A lone cysteine sits in a helix near the start of KhpA, an RNA-binding protein from an unclassified Elusimicrobiota bacterium. This protein, possibly just one domain of it, is our target, and the binder is an antibody Fv.

Target: MKEAMCYLLNNLLEKREQAEIEYEEQGSISRFKIKVDPADRGKIIGKDGKIIRSLRNIFSIVGRKNNKKVFIEIV

Starting design: VH: EVQLVESGGGLVQPGGSLRLSCAASGYTFSVSGMHWVRQAPGKGLEWVARVNPFFDYTSYNQKFKGRFTLSVDNSKNTAYLQMNSLRAEDTAVYYCARNWLAWWGQGTLVTVSS VL: DIQMTQSPSSLSASVGDRVTITCRSSQSISSDYGNSYLHWYQQKPGKAPKLLIYTVSKLASGVPSRFSGSGSGTDFTLTISSLQPEDFATYFCSQLYDPPVTFGQGTKVEIK

Every structure and every change in binding here is computed rather than measured. Numbering is sequential along each chain, and residues without a heavy-chain or light-chain label belong to the target. Each candidate is compared with the parent, the best design so far.

## Light-chain 35

Should we worry that light-chain Asn35Gln might harm binding? Yes, binding is predicted to worsen. The swap lengthens an amide in CDR-L1, but neither design has a reliable pose, so no contact can explain the result. We keep the starting design.

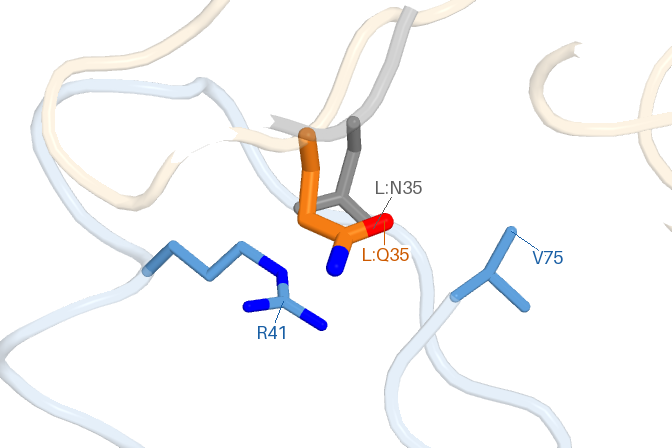
Light-chain Asn35Gln near Arg41 and Val75, with the old side chain gray, the new one orange and the target's residues blue. Throughout, dashed lines are the polar contacts of just the one model drawn; the text counts only contacts that most of the models share.

## Swaps across three loops

Does heavy-chain Gly33Ala/Asn99Ser with light-chain Ser31Asp/Tyr33Leu make the binder stick better? Yes, predicted binding improves, and a credible pose emerges. Heavy-chain Ala33 rests against Glu20, while heavy-chain Ser99 hydrogen-bonds to Glu22 on the same strand. Light-chain Asp31 touches Pro38 and forms a salt bridge with Arg41, which light-chain Leu33 also contacts. We cannot divide the credit, and all four swaps enter the new parent.

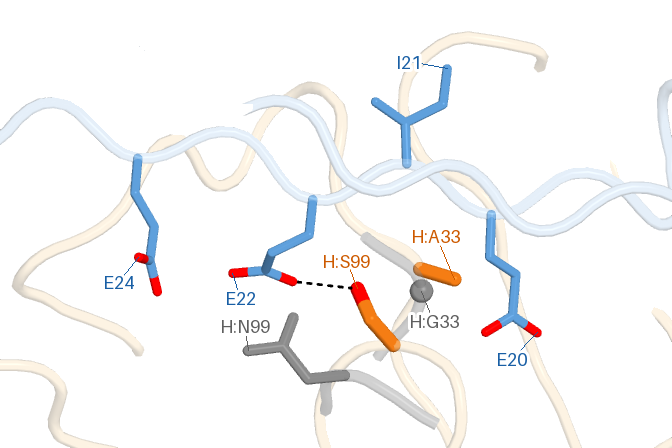
Heavy-chain Gly33Ala/Asn99Ser beside Glu20, Ile21, Glu22 and Glu24.

## Light-chain 35 revisited

Is light-chain Asn35Gln on this parent a gain, a loss or a wash? A predicted gain. The asparagine only lay against Arg41, whereas glutamine also hydrogen-bonds to it and to the Val75 backbone. Light-chain Tyr37 loses its bond to the Val36 backbone. Extra reach probably pays once the loop is positioned, so a swap's value depends on its background. This one carries forward.

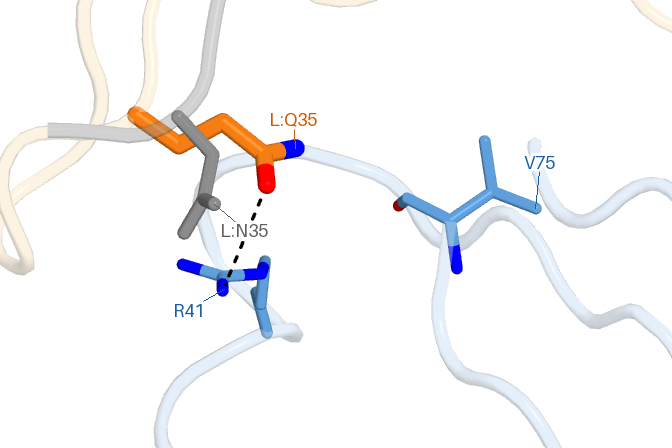
Light-chain Asn35Gln with Arg41 and Val75.

## Light-chain 96

Is binding stronger or weaker with light-chain Leu96Gln? Weaker, by prediction. This CDR-L3 leucine packs against Lys35 and hydrogen-bonds to it through its own backbone. Glutamine merely grazes the lysine, and heavy-chain Val31 loses touch with Ile21. Lysine's long hydrocarbon stem may prefer a nonpolar neighbor, and we keep the leucine.

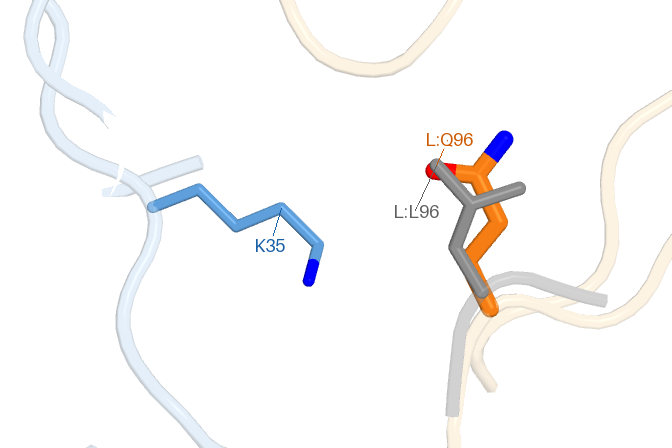
Light-chain Leu96Gln next to Lys35.

## Heavy-chain 56

Is heavy-chain Asp56Gly cause for concern? No, it is expected to enhance binding. Neither residue makes lasting contact from this CDR-H2 position, so the effect looks indirect. Heavy-chain Val31 trades Ile21 for Lys2 and Cys6, and heavy-chain Phe54 gains Glu3. Heavy-chain Asn52 lets go of the Ala19 backbone, and heavy-chain Phe55 leaves Arg16. Glycine may let the loop settle against the helix, or help by removing a negative charge near an acidic surface. This becomes the parent.

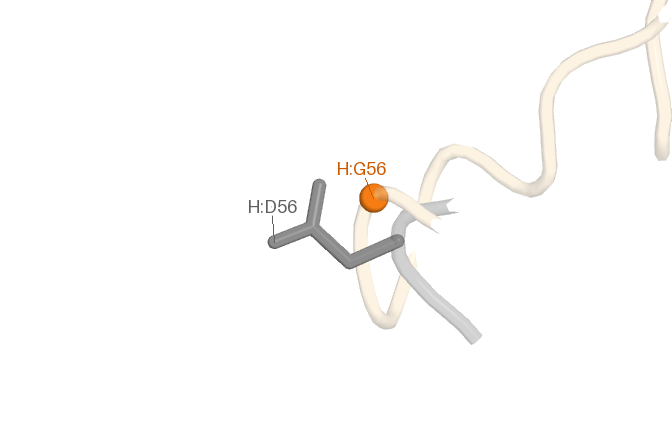
Heavy-chain Asp56Gly, with no target residue close enough to draw.

## Heavy-chain 50

Would heavy-chain Arg50Phe tighten the grip? No, modelled binding is far worse. The CDR-H2 arginine forms a salt bridge with Glu20 and hydrogen-bonds to Gln18 and the Glu17 backbone. Phenylalanine still touches Glu20 but offers neither charge nor hydrogen-bond donors, the likely reason for the drop. Heavy-chain Phe54 and Phe55 also lose helix contacts, so arginine stays.

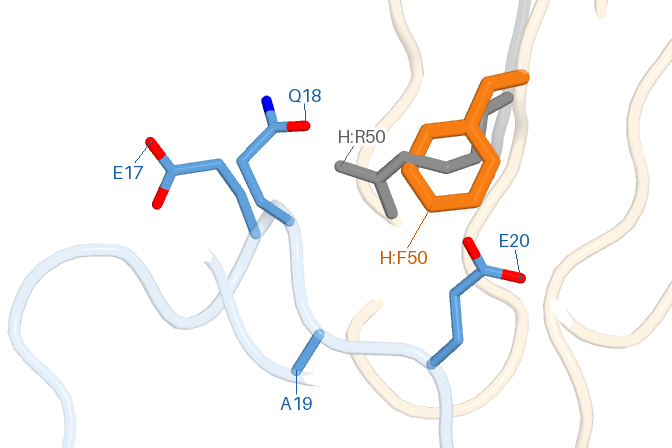
Heavy-chain Arg50Phe facing Glu17, Gln18, Ala19 and Glu20.

## Light-chain 98

What about light-chain Asp98Ser: gain, loss or wash? A wash in the prediction. Neither side chain engages the target steadily from this CDR-L3 position, so the charge seems to matter little here. The parent stands.

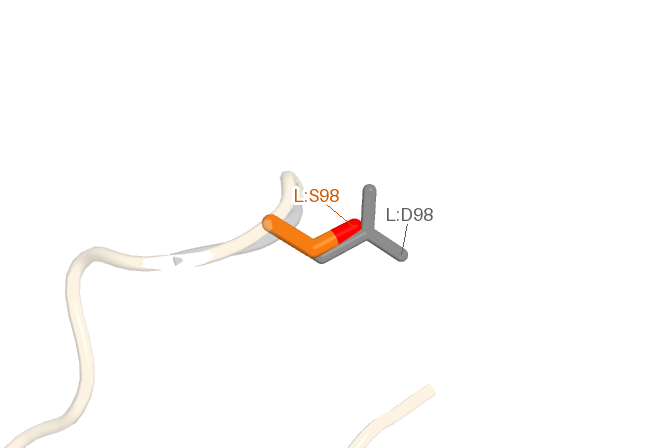
Light-chain Asp98Ser, with no target residue near enough to show.

## Light-chain 31

Which word fits binding with light-chain Asp31Asn, stronger or weaker? Weaker, and the predicted drop is large. The aspartate sits against Pro38 and pairs with Arg41. Asparagine has nearly the same shape without the charge, and the complex no longer has a dependable pose. That points to the salt bridge as an anchor, and we retain it.

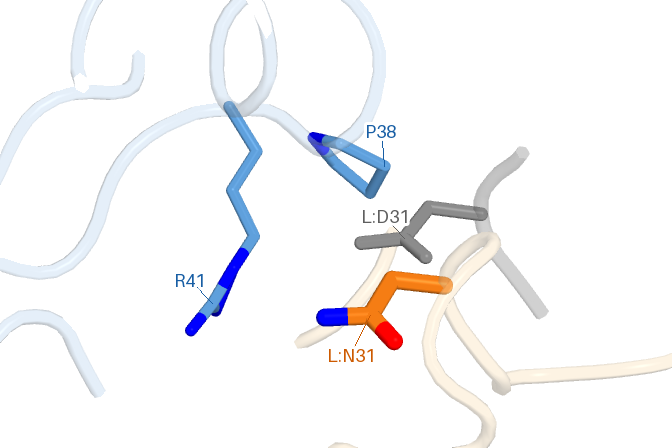
Light-chain Asp31Asn beside Pro38 and Arg41.

## Heavy-chain 57

Might heavy-chain Tyr57Arg damage binding? Yes, it is predicted to worsen sharply. The CDR-H2 tyrosine hydrogen-bonds to Asn10 and Arg16 while lying against Arg16 and Glu17. Arginine keeps only the Glu17 contact, with no salt bridge, and heavy-chain Phe54 slips off Glu3 and Tyr7. A ring tipped with a hydroxyl appears to suit this spot better, so tyrosine stays.

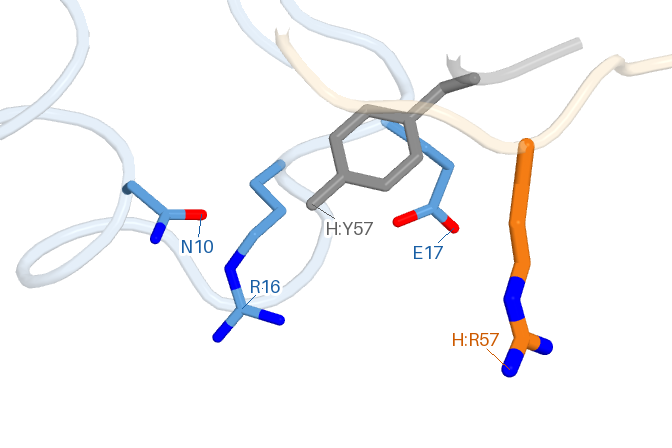
Heavy-chain Tyr57Arg with Asn10, Arg16 and Glu17.

## CDR-H2 and the light chain

Does heavy-chain Arg50Glu/Phe54Leu with light-chain Asp31Asn/Tyr54Asn help the binder hold on? No, computed binding is much worse, and no reliable pose remains. The salt bridges to Glu20 and Arg41 both lose their binder-side charges. Gone too are the rings of heavy-chain Phe54, on the helix, and light-chain Tyr54, a framework residue on Val75. Light-chain Asp31Asn was very costly alone, so we learn little about the others and adopt none.

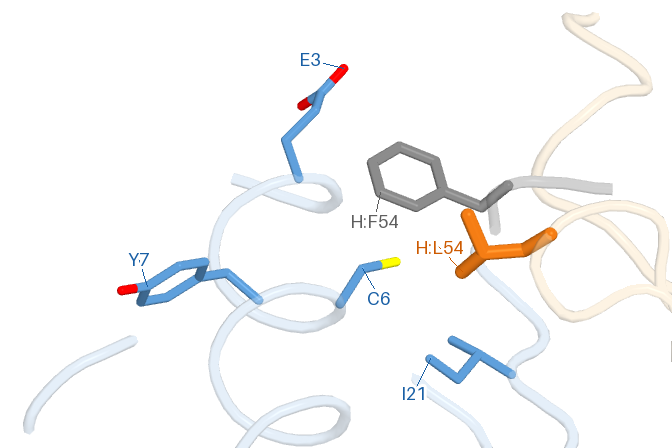
Heavy-chain Phe54Leu near Glu3, Cys6, Tyr7 and Ile21.

## Ring sizes and charges

Is heavy-chain Phe55Trp/Tyr57Glu/Ser99Arg with light-chain Tyr54Ser a gain, a loss or a wash? A large predicted loss. Heavy-chain Trp55 leaves Cys6 and Tyr7 and bonds to the Arg16 and Ala19 backbones. Heavy-chain Glu57 keeps only Glu17 of the tyrosine's partners, and light-chain Ser54 no longer reaches Val75. Heavy-chain Arg99 gains a salt bridge with Glu22 but crowds the like-charged Lys33. The new bonds apparently cannot cover the losses, though no single swap can be blamed. We keep the parent.

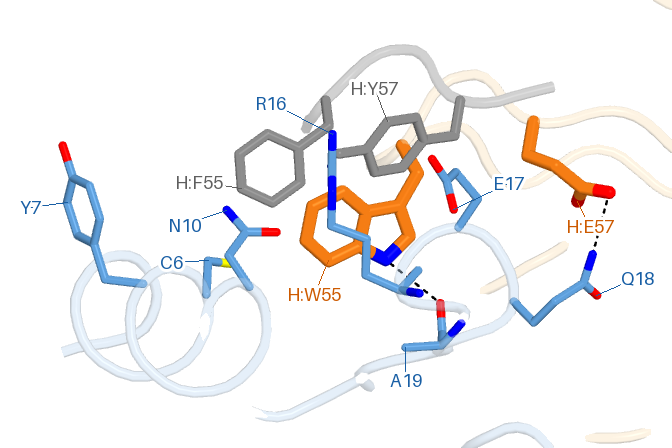
Heavy-chain Phe55Trp/Tyr57Glu amid Cys6, Tyr7, Asn10, Arg16, Glu17 and Ala19.

## Four heavy-chain aromatics

Should we expect stronger or weaker binding from heavy-chain Tyr27His/Phe54Glu/Tyr57Asn/Trp100Val? Far weaker in the model, and the pose shifts. Heavy-chain His27 loses a faint touch on Glu22, heavy-chain Glu54 leaves the helix, and heavy-chain Asn57 holds only Glu17. In CDR-H3, heavy-chain Val100 keeps Glu20, Lys35 and Val75, but lacks the tryptophan's reach to Glu22 and Lys33 and its backbone bond to Glu20. Broad rings probably cover this surface better, although their separate shares are unknown. The parent is unchanged.

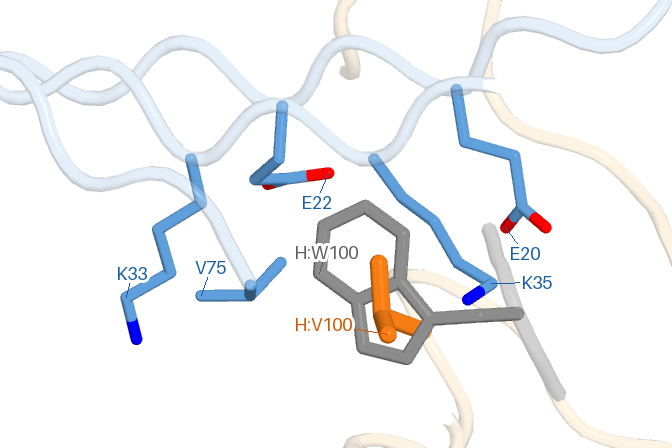
Heavy-chain Trp100Val with Glu20, Glu22, Lys33, Lys35 and Val75.

## Heavy-chain 99

Could heavy-chain Ser99Val hurt binding? Yes, the predicted loss is large. Serine hydrogen-bonds to Glu22 through both side chain and backbone, while valine merely touches it. A branched, nonpolar group probably leaves the carboxylate less well satisfied, so we keep serine.

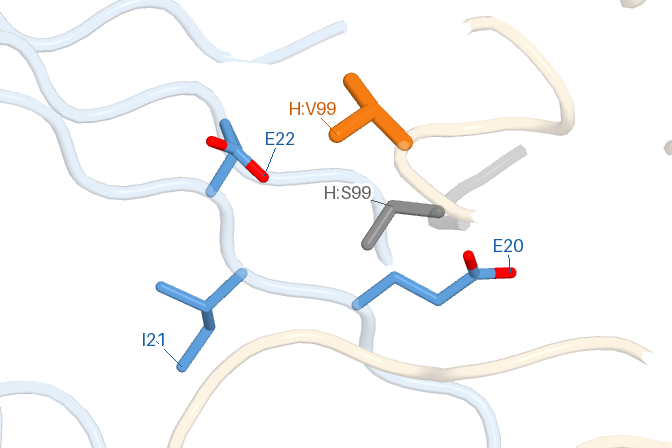
Heavy-chain Ser99Val beside Glu20, Ile21 and Glu22.

## Heavy-chain 28

Will heavy-chain Thr28Gln improve the hold? No, predicted binding is worse. The CDR-H1 threonine rests on Lys2 and hydrogen-bonds to the Tyr23 backbone. Glutamine touches both but bonds to Lys2 instead. A short link to the backbone may be worth more than one between flexible side chains, and threonine stays.

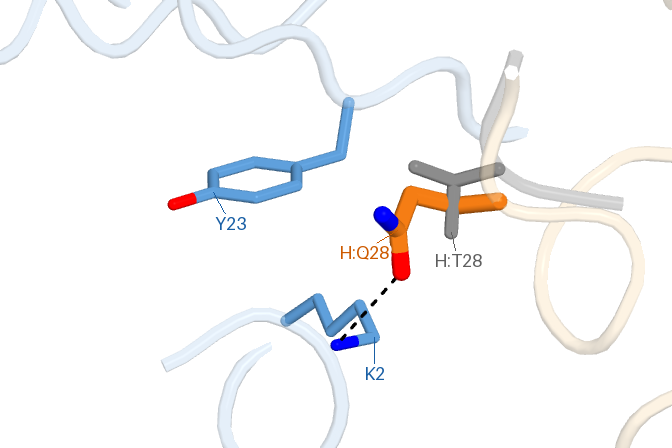
Heavy-chain Thr28Gln with Lys2 and Tyr23.

## Both serines at Glu22, and other swaps

Gain, loss or wash for heavy-chain Ser32Tyr/Phe54Tyr/Ser99Ile with light-chain Leu33Asp? A large computed loss, with no trustworthy pose. Both serines that bonded to Glu22 give way to bulkier residues. The ring on the helix gains a hydroxyl, and a leucine that skimmed Arg41, Gly42 and Ile45 becomes charged. Isoleucine may repeat valine's problem, but the causes cannot be separated. None is adopted.

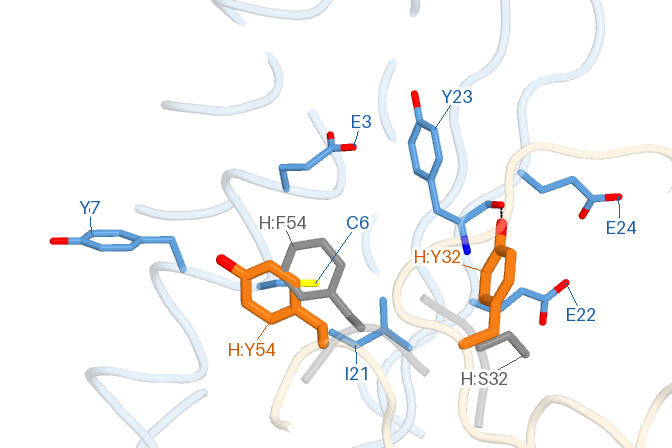
Heavy-chain Ser32Tyr/Phe54Tyr near Glu3, Cys6, Tyr7, Glu22 and Tyr23.

## What the target wants

The best design combines heavy-chain Gly33Ala/Asp56Gly/Asn99Ser with light-chain Ser31Asp/Tyr33Leu/Asn35Gln. Its predicted binding is far better than the start's, with moderate confidence in the interface.

Final design: VH: EVQLVESGGGLVQPGGSLRLSCAASGYTFSVSAMHWVRQAPGKGLEWVARVNPFFGYTSYNQKFKGRFTLSVDNSKNTAYLQMNSLRAEDTAVYYCARSWLAWWGQGTLVTVSS VL: DIQMTQSPSSLSASVGDRVTITCRSSQSISDDLGQSYLHWYQQKPGKAPKLLIYTVSKLASGVPSRFSGSGSGTDFTLTISSLQPEDFATYFCSQLYDPPVTFGQGTKVEIK

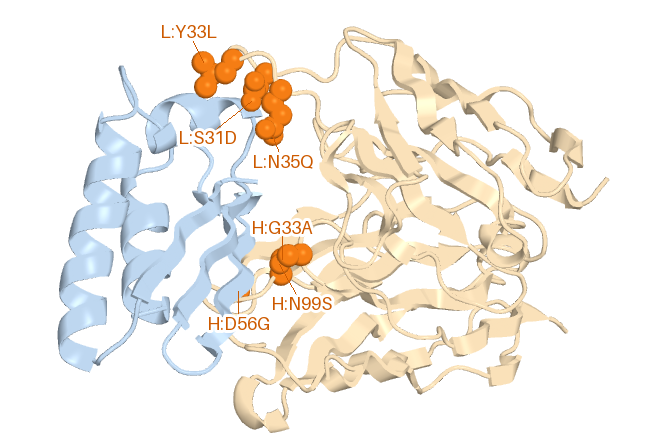
The whole final complex, with the target pale blue, the binder pale orange and side chains that differ from the start as orange spheres.

The predictions favor well-placed charges: heavy-chain Arg50 for Glu20, and light-chain Asp31 for Arg41, supported by the amide of light-chain Gln35. They favor small hydroxyl side chains at heavy-chain 99, for Glu22, and heavy-chain 28, for the Tyr23 backbone. Heavy-chain Ser32 and Arg98 also engage Glu22 in the model, though neither was varied alone.

They also favor heavy-chain Tyr57 across Asn10 and Arg16, nonpolar light-chain Leu96 against Lys35, and glycine at heavy-chain 56, just outside the interface. Heavy-chain Phe54 and Phe55 cover the helix around Cys6, and heavy-chain Trp100 spans the strands, but these rings were changed only in combinations.

What the predictions advise against is neutralizing the salt bridges to Glu20 and Arg41, replacing the serines at Glu22 with bulkier or nonpolar residues, and stripping away the rings that cover the site.